# Side-chain edits in a nanobody against an HTH domain protein

An arginine projecting from a helix marked the centre of the modelled binding site on this target, an HTH domain protein from Lachnoanaerobaculum saburreum. Nothing was measured: the structures were computed, and so was every effect on binding.

Target sequence: MYDKEGNKEGNKEGNKDVSYSDLNETQKVILQAIKNNPNITKREIQEKIGKGKTAVDRGISNLKEKGYIEHIGSNRTGYWKILR

Starting nanobody (VHH): QVQLVESGGGLVQAGGSLRLSCTASGYTFSSYNMAWYRQAPGKERELVAAIDTDGDTDYADSVKGRFTISRDNTKNTVSLQMDSLKPEDTAVYYCNALLLIDPGGDGVDFWGQGTQVTVSS

Predicted complex (target, then binder):
Amino acid sequence: MYDKEGNKEGNKEGNKDVSYSDLNETQKVILQAIKNNPNITKREIQEKIGKGKTAVDRGISNLKEKGYIEHIGSNRTGYWKILR
Amino acid sequence: QVQLVESGGGLVQAGGSLRLSCTASGYTFSSYNMAWYRQAPGKERELVAAIDTDGDTDYADSVKGRFTISRDNTKNTVSLQMDSLKPEDTAVYYCNALLLIDPGGDGVDFWGQGTQVTVSS
């Protein structure tokens, strides 16, 4: 279940989208981590970006409210869908 | 229904301090992730500080070291101690309560009506 290290697949380093003017830095890095790995868990996001549970929970909530992401499926087998 | 009432706003000179308080009515406060947001005229609402049910905190970079969020589950309150205030901290401050429904970040949230903080130079 937790076999994955926090390693991302190594494509798209430095890829940026300048259309994210309504996101703060934490939200941008969370979104990028999800784009790089749509199966990423909240715990893996915490490890990858060096932020605590509160920052990740709030960042994800804000990204969902702003229409960037949606969680598809169950808690164990779900994944992130990028909406914009 | 959860209702949130902010208090403690006002006018203060730069370098001064204010303590905001937010009291929740009705239900189990301890299950909610609490946060303070602020909105200045002409700007988007931004997260200032957050504290989860376990006491883990997060702060906007612009307020780190100056603001401290805390909660008291026995009084159903979350507070924001604001020290070393600057004119750019001038905004309406909103209390937010978030109940997470699942690990995917789905939740129900509630907003207070806001309290004005004005920092004069």
């Amino acid at each position: 279940m937790y076999d994955k290290e926090g390693n991302k697949e190594g494509n798209k380093e430095g890829n940026k989208d300048v259309s994210y003017s309504d996101l703060n830095e934490t939200q941008k890095v969370i979104l990028q981590a999800i784009k790089n790995n749509p199966n990423i868990t909240k715990r893996e996001i915490q490890e990858k970006i060096g932020k605590g549970k509160t920052a990740v929970d709030r960042g994800i909530s804000n990204l969902k409210e702003k229409g960037y992401i949606e969680h598809i499926g169950s808690n164990r087998t779900g994944y992130w869908k990028i909406l914009r | 229904q959860v209702q949130l009432v902010e208090s403690g706003g006002g006018l203060v000179q730069a370098g001064g301090s204010l303590r905001l308080s937010c009291t929740a009515s009705g239900y189990t406060f301890s299950s909610y992730n609490m946060a303070w947001y602020r909105q200045a005229p002409g700007k988007e609402r931004e997260l200032v500080a957050a504290i989860d049910t376990d006491g883990d905190t997060d702060y906007a970079d612009s307020v780190k070291g100056r603001f401290t969020i805390s909660r008291d589950n026995t009084k159903n309150t979350v507070s924001l101690q604001m020290d070393s205030l600057k004119p750019e901290d001038t905004a309406v401050y909103y209390c937010n309560a978030l109940l997470l429904i699942d690990p995917g970040g789905d939740g129900v949230d509630f907003w207070g009506q806001g309290t004005q903080v004005t920092v004069s130079s």

Residues were numbered sequentially along each chain, not by an antibody scheme. The central arginine was target R58, which met binder N33, Y37, A50, N96 and L98. CDR2 lay beside target K53, T54 and A55, while CDR3 reached target K42, D57, K64 and N75. Each variant was compared with the parent sequence, meaning the best design up to that point.

## I51H

I51H ranked lower than the parent sequence. In CDR2, I51 had only grazed target T54, and with histidine there the complex could not be modelled reliably. This position usually faces the nanobody core, so a polar ring may have disturbed the loop's support.

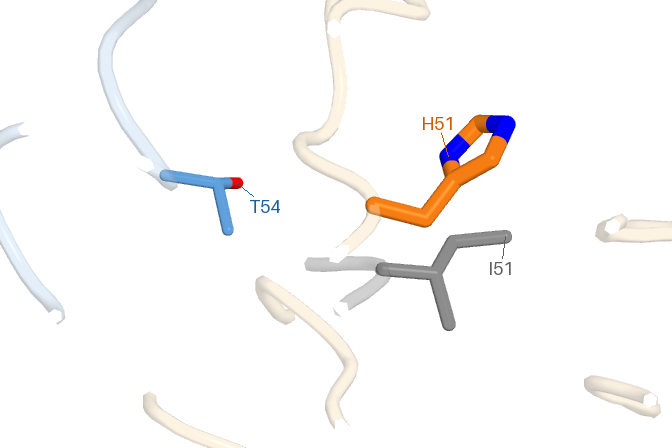
Binder edit I51H near target T54, with the old side chain gray, the new one orange and target residues blue. The close-ups each come from a single predicted structure, whose polar contacts are dashed; the text follows the consensus of the predictions, so the two can differ.

## D58E

D58E was predicted to be harmful. Binder D58, in CDR2, had rested against target T54 and A55, whereas the variant found no dependable placement. Glutamate kept the charge but added a methylene, suggesting that length mattered against this helix.

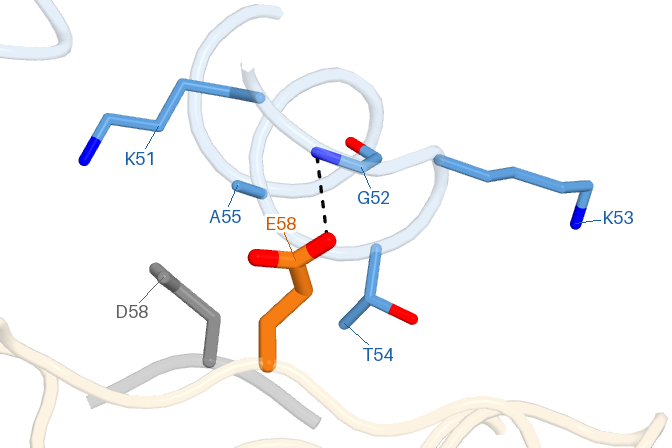
Binder edit D58E beside target K53, T54 and A55.

## N96D and G105E

Together, N96D and G105E made binding less likely, by the model. In CDR3, N96 had hydrogen-bonded to target R58, and G105 had brushed target K42, I60 and K64. Acids might seem suited to such basic neighbours, yet no convincing complex emerged. Either edit could have been responsible.

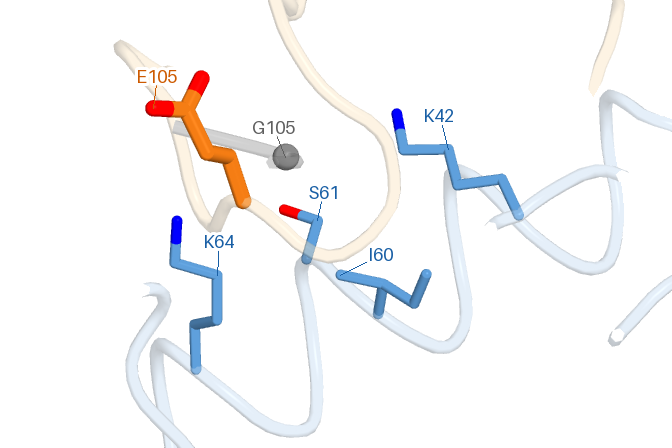
Binder edit G105E, laid onto the parent's pose, near target K42, I60 and K64.

## L100D

L100D was predicted to diminish binding. The CDR3 leucine had lain against target D57, and without it the docking became uncertain. Aspartate probably both removed useful nonpolar surface and set one negative charge against another.

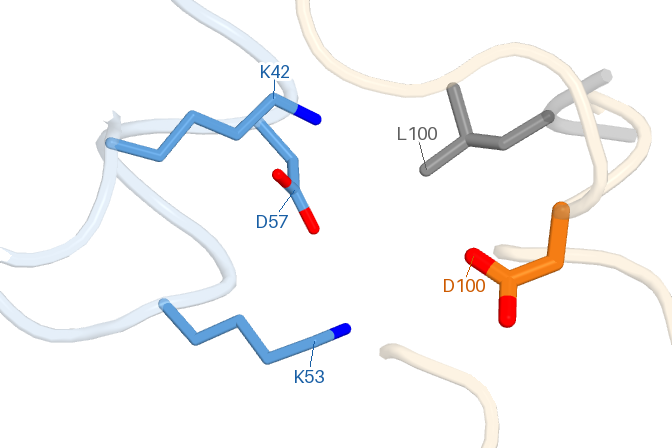
Binder edit L100D, laid onto the parent's pose, near target K42, K53 and D57.

## D52T

D52T ranked below the parent sequence. D52 of CDR2 had formed a salt bridge with target K53 and a hydrogen bond with target T54; the variant had no well-defined binding mode. Threonine can hydrogen-bond but carries no charge, so loss of the salt bridge was a plausible cause.

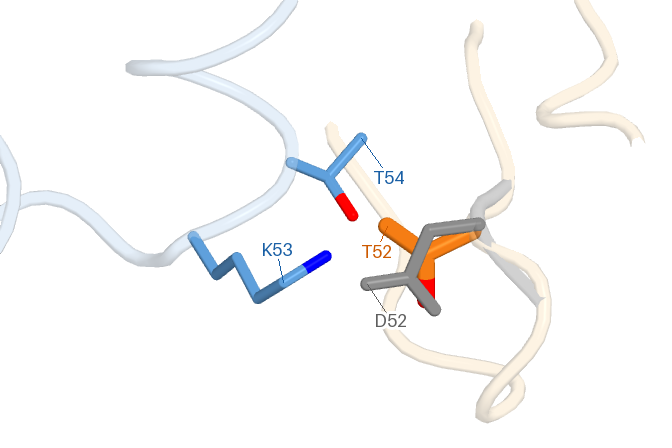
Binder edit D52T, laid onto the parent's pose, beside target K53 and T54.

## L98H and D102A

The CDR3 pair L98H and D102A was predicted to be harmful. L98 had leaned on target R58, while D102 had no lasting contact. The variant could not be placed with confidence. Histidine may have matched the arginine's aliphatic stem less well than leucine, although the edits were not separated.

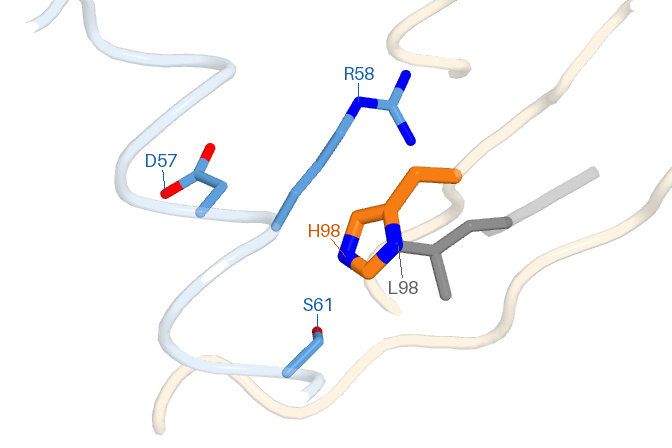
Binder edit L98H near target D57, R58 and S61.

## N96S

With N96S, the nanobody was less likely to bind, by the model. The hydrogen bond from N96 to target R58 gave way to an unresolved interface. Serine is polar too, but may have been too short to reach the guanidinium group.

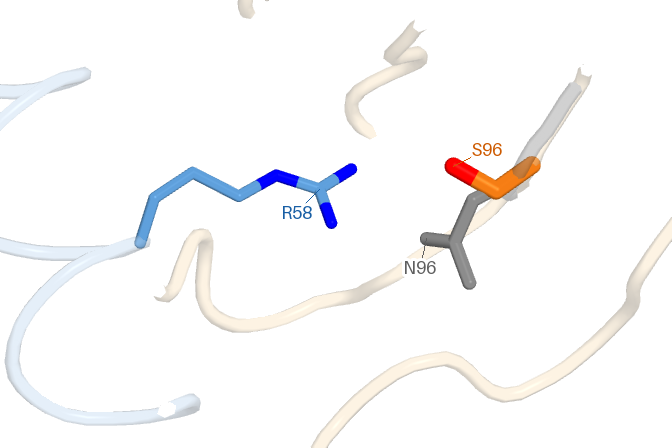
Binder edit N96S, laid onto the parent's pose, beside target R58.

## D106K

D106K ranked lower. The CDR3 aspartate had formed a salt bridge with target K64, and the lysine variant yielded no trustworthy complex. Reversing the charge presumably turned attraction into repulsion.

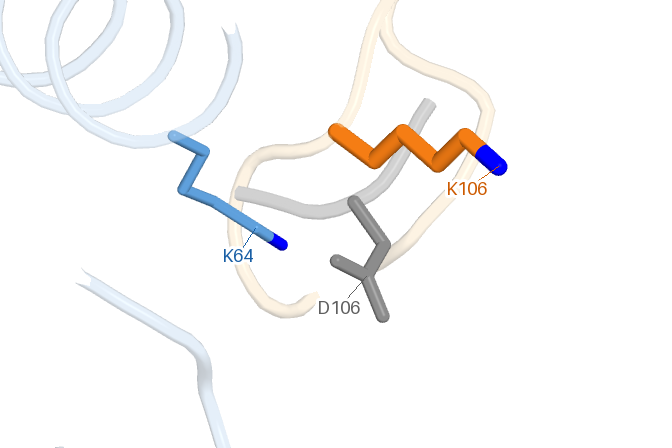
Binder edit D106K beside target K64.

## L98R

A drop in binding was predicted for L98R. Leucine had nestled against target R58, whereas arginine left the binder's position uncertain and would have brought like charges together. Taken with the histidine variant, this suggested a preference for a nonpolar side chain.

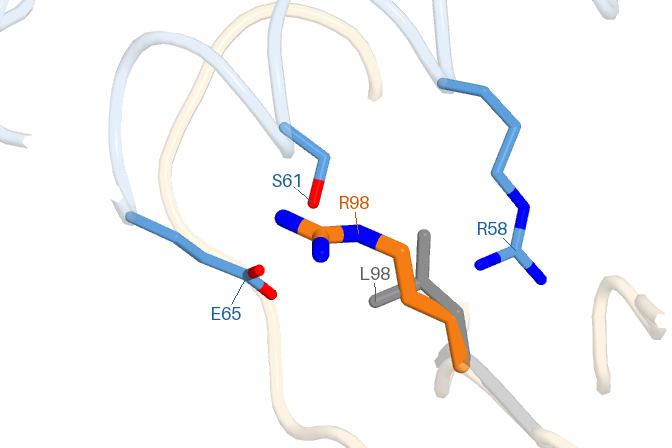
Binder edit L98R, laid onto the parent's pose, near target R58, S61 and E65.

## A35D and D102H

A35D combined with D102H was predicted to be harmful. A35, in CDR1, had just reached target R58, and D102 had no persistent partner. No reliable arrangement was found for the variant. An acid may have been hard to bury in the alanine's small space, but the histidine could also have contributed.

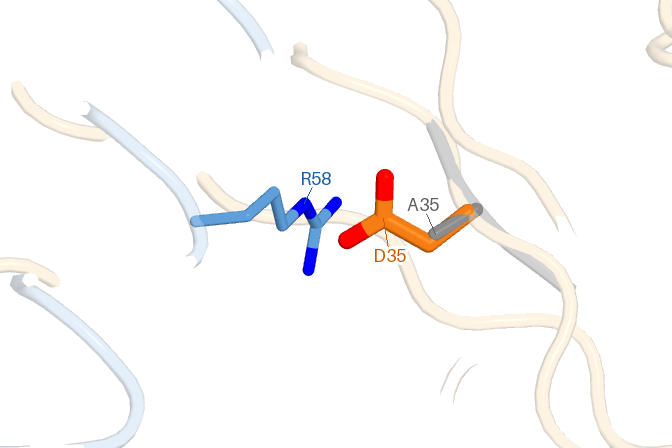
Binder edit A35D, laid onto the parent's pose, beside target R58.

## D58R

D58R ranked lower than the parent sequence. Where binder D58 had fitted against target T54 and A55, arginine gave no settled interface. Its bulk could have been at fault, as could its positive charge near target K51 and K53.

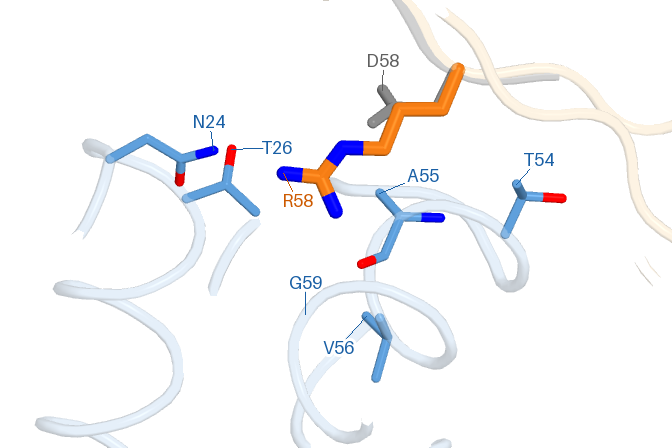
Binder edit D58R, laid onto the parent's pose, near target T54, A55 and V56.

## D58K

D58K made binding less likely, by the model. The aspartate's fit against target T54 and A55 was again replaced by uncertain docking. Glutamate, arginine and lysine are all longer than aspartate, so size offered a common explanation where charge alone did not.

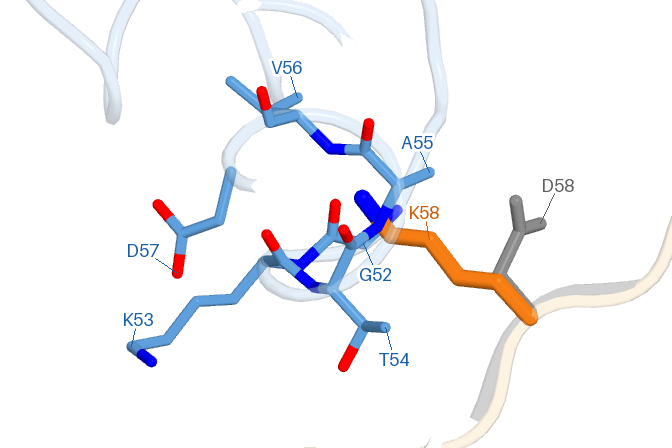
Binder edit D58K, laid onto the parent's pose, near target K53, T54 and A55.

## D102S

D102S was predicted to boost binding. The CDR3 aspartate had lacked a steady partner, and serine made only glancing contact with target K42, too little to explain the gain. Removing an unpaired charge may have helped the loop; alanine and histidine also removed it, but only alongside edits that could have masked a benefit. D102S entered the parent sequence.

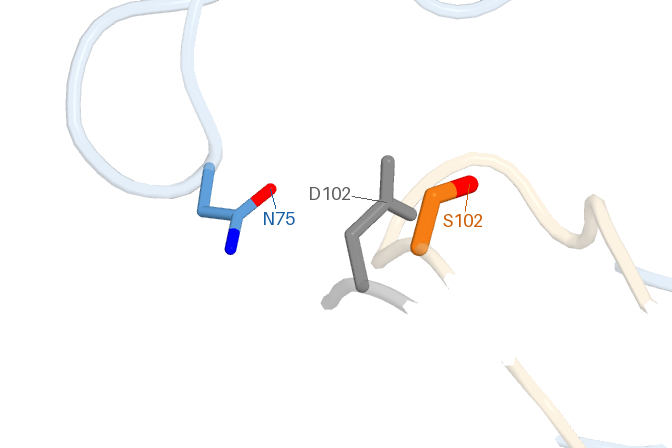
Binder edit D102S near target N75.

## I101L

I101L ranked far higher than the parent sequence. Neither side chain at this CDR3 position held a consistent contact with the target, so contacts did not explain the result. Leucine lacks isoleucine's branch next to the backbone and may have let the loop adopt a more suitable shape. The edit was carried forward with D102S.

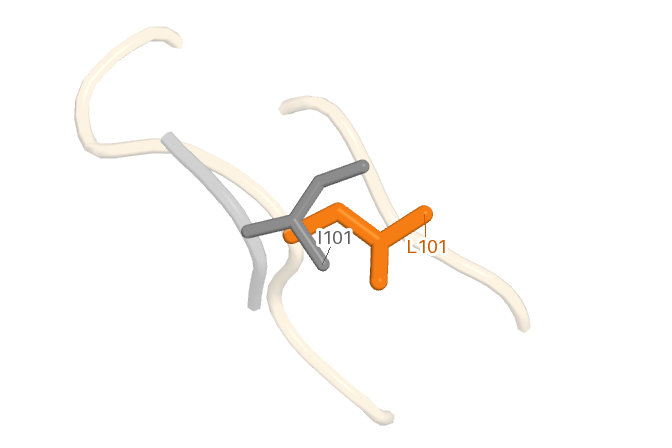
Binder edit I101L, with no target residue close enough to be drawn.

## N33D and A35E

The CDR1 edits N33D and A35E were predicted to diminish binding sharply. N33 had made a backbone-mediated hydrogen bond with target R58, which A35 touched lightly, and the variant had no credible binding mode. Crowding or the cost of burying charge may have outweighed attraction to the arginine, though neither edit was isolated.

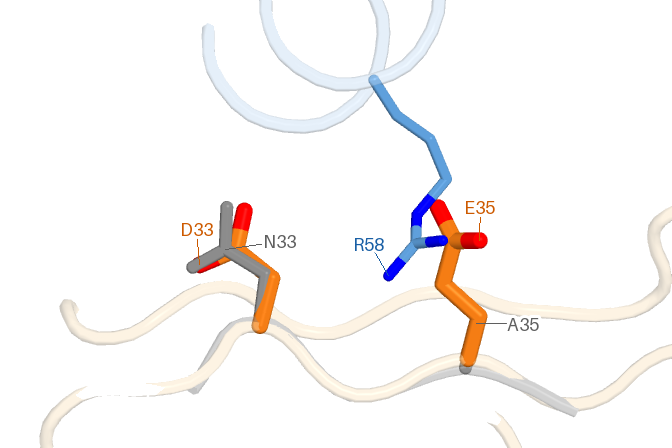
Binder edits N33D and A35E, laid onto the parent's pose, beside target R58.

## L100I and G104R

L100I together with G104R was predicted to boost binding greatly. In CDR3, L100 had rested on target D57, and I100 met both D57 and K42. G104 had merely skimmed target I60, K64, H71 and W80. R104 instead lay along target N39, G78, Y79 and W80. It hydrogen-bonded to target H71 and the backbone of N75 and G78, and through its own backbone to W80. Arginine's long stem and hydrogen-bond donors plausibly suited this patch of aromatic rings and exposed backbone.

The pose also shifted. Relative to the parent sequence, binder N33 gained a hydrogen bond to target D57, binder A35 closed against target R58, and binder Y37 recovered its starting hydrogen bond to target N62. Binder D52 escaped the like charge of target D57, while binder D58 lost a salt bridge to target K51 that had been present in the parent. The backbone hydrogen bonding of binder P103 to target K42 was rearranged. Neither edit could be credited alone, and both were kept.

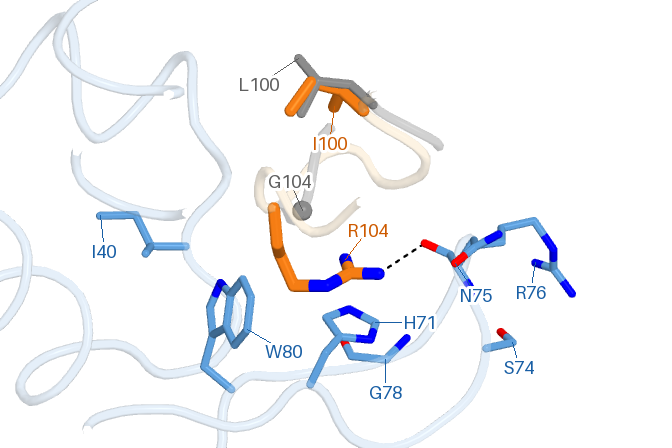
Binder edits G104R and L100I, with the old binder laid onto the new pose, near target H71, N75, G78 and W80.

## N96A

N96A ranked far lower than the parent sequence. Alanine could not reproduce the asparagine's hydrogen bond to target R58, and the complex was no longer modelled with confidence. Together with the serine and paired aspartate variants, this pointed to a need for a neutral amide of the right reach.

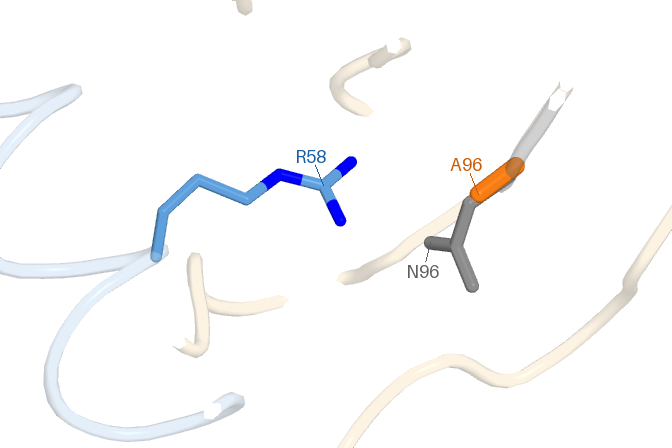
Binder edit N96A, laid onto the parent's pose, beside target R58.

## The resulting design and the target's preferences

The best design carried L100I, I101L, D102S and G104R. It ranked far higher than the start, and its interface was predicted with confidence.

Final sequence: QVQLVESGGGLVQAGGSLRLSCTASGYTFSSYNMAWYRQAPGKERELVAAIDTDGDTDYADSVKGRFTISRDNTKNTVSLQMDSLKPEDTAVYYCNALLILSPRGDGVDFWGQGTQVTVSS

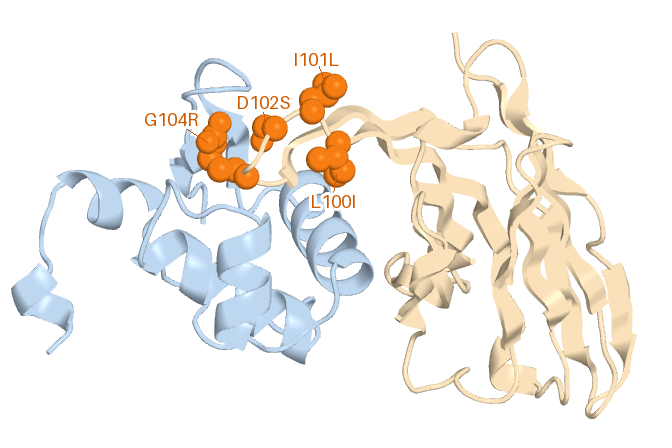
The whole final complex, with the target pale blue, the binder pale orange and the side chains that differ from the start as orange spheres.

Around target R58, the predictions favored neutral binder residues: asparagine at 96 for hydrogen bonding, leucine at 98 for nonpolar contact, and retention of N33 and the small A35. Charge was better placed opposite the flanking lysines, with binder D52 facing target K53 and binder D106 facing target K64. Beside target T54 and A55, the short binder D58 was preferred.

In CDR3, the predictions favored leucine at 101, serine at 102, and the combination of aliphatic I100 against target K42 and D57 with R104 reaching target H71, G78 and W80. They argued against crowding target R58 with charged residues of either sign, placing an acid against target D57, lengthening binder residue 58, replacing binder I51 with histidine, or giving up the salt bridges to target K53 and K64.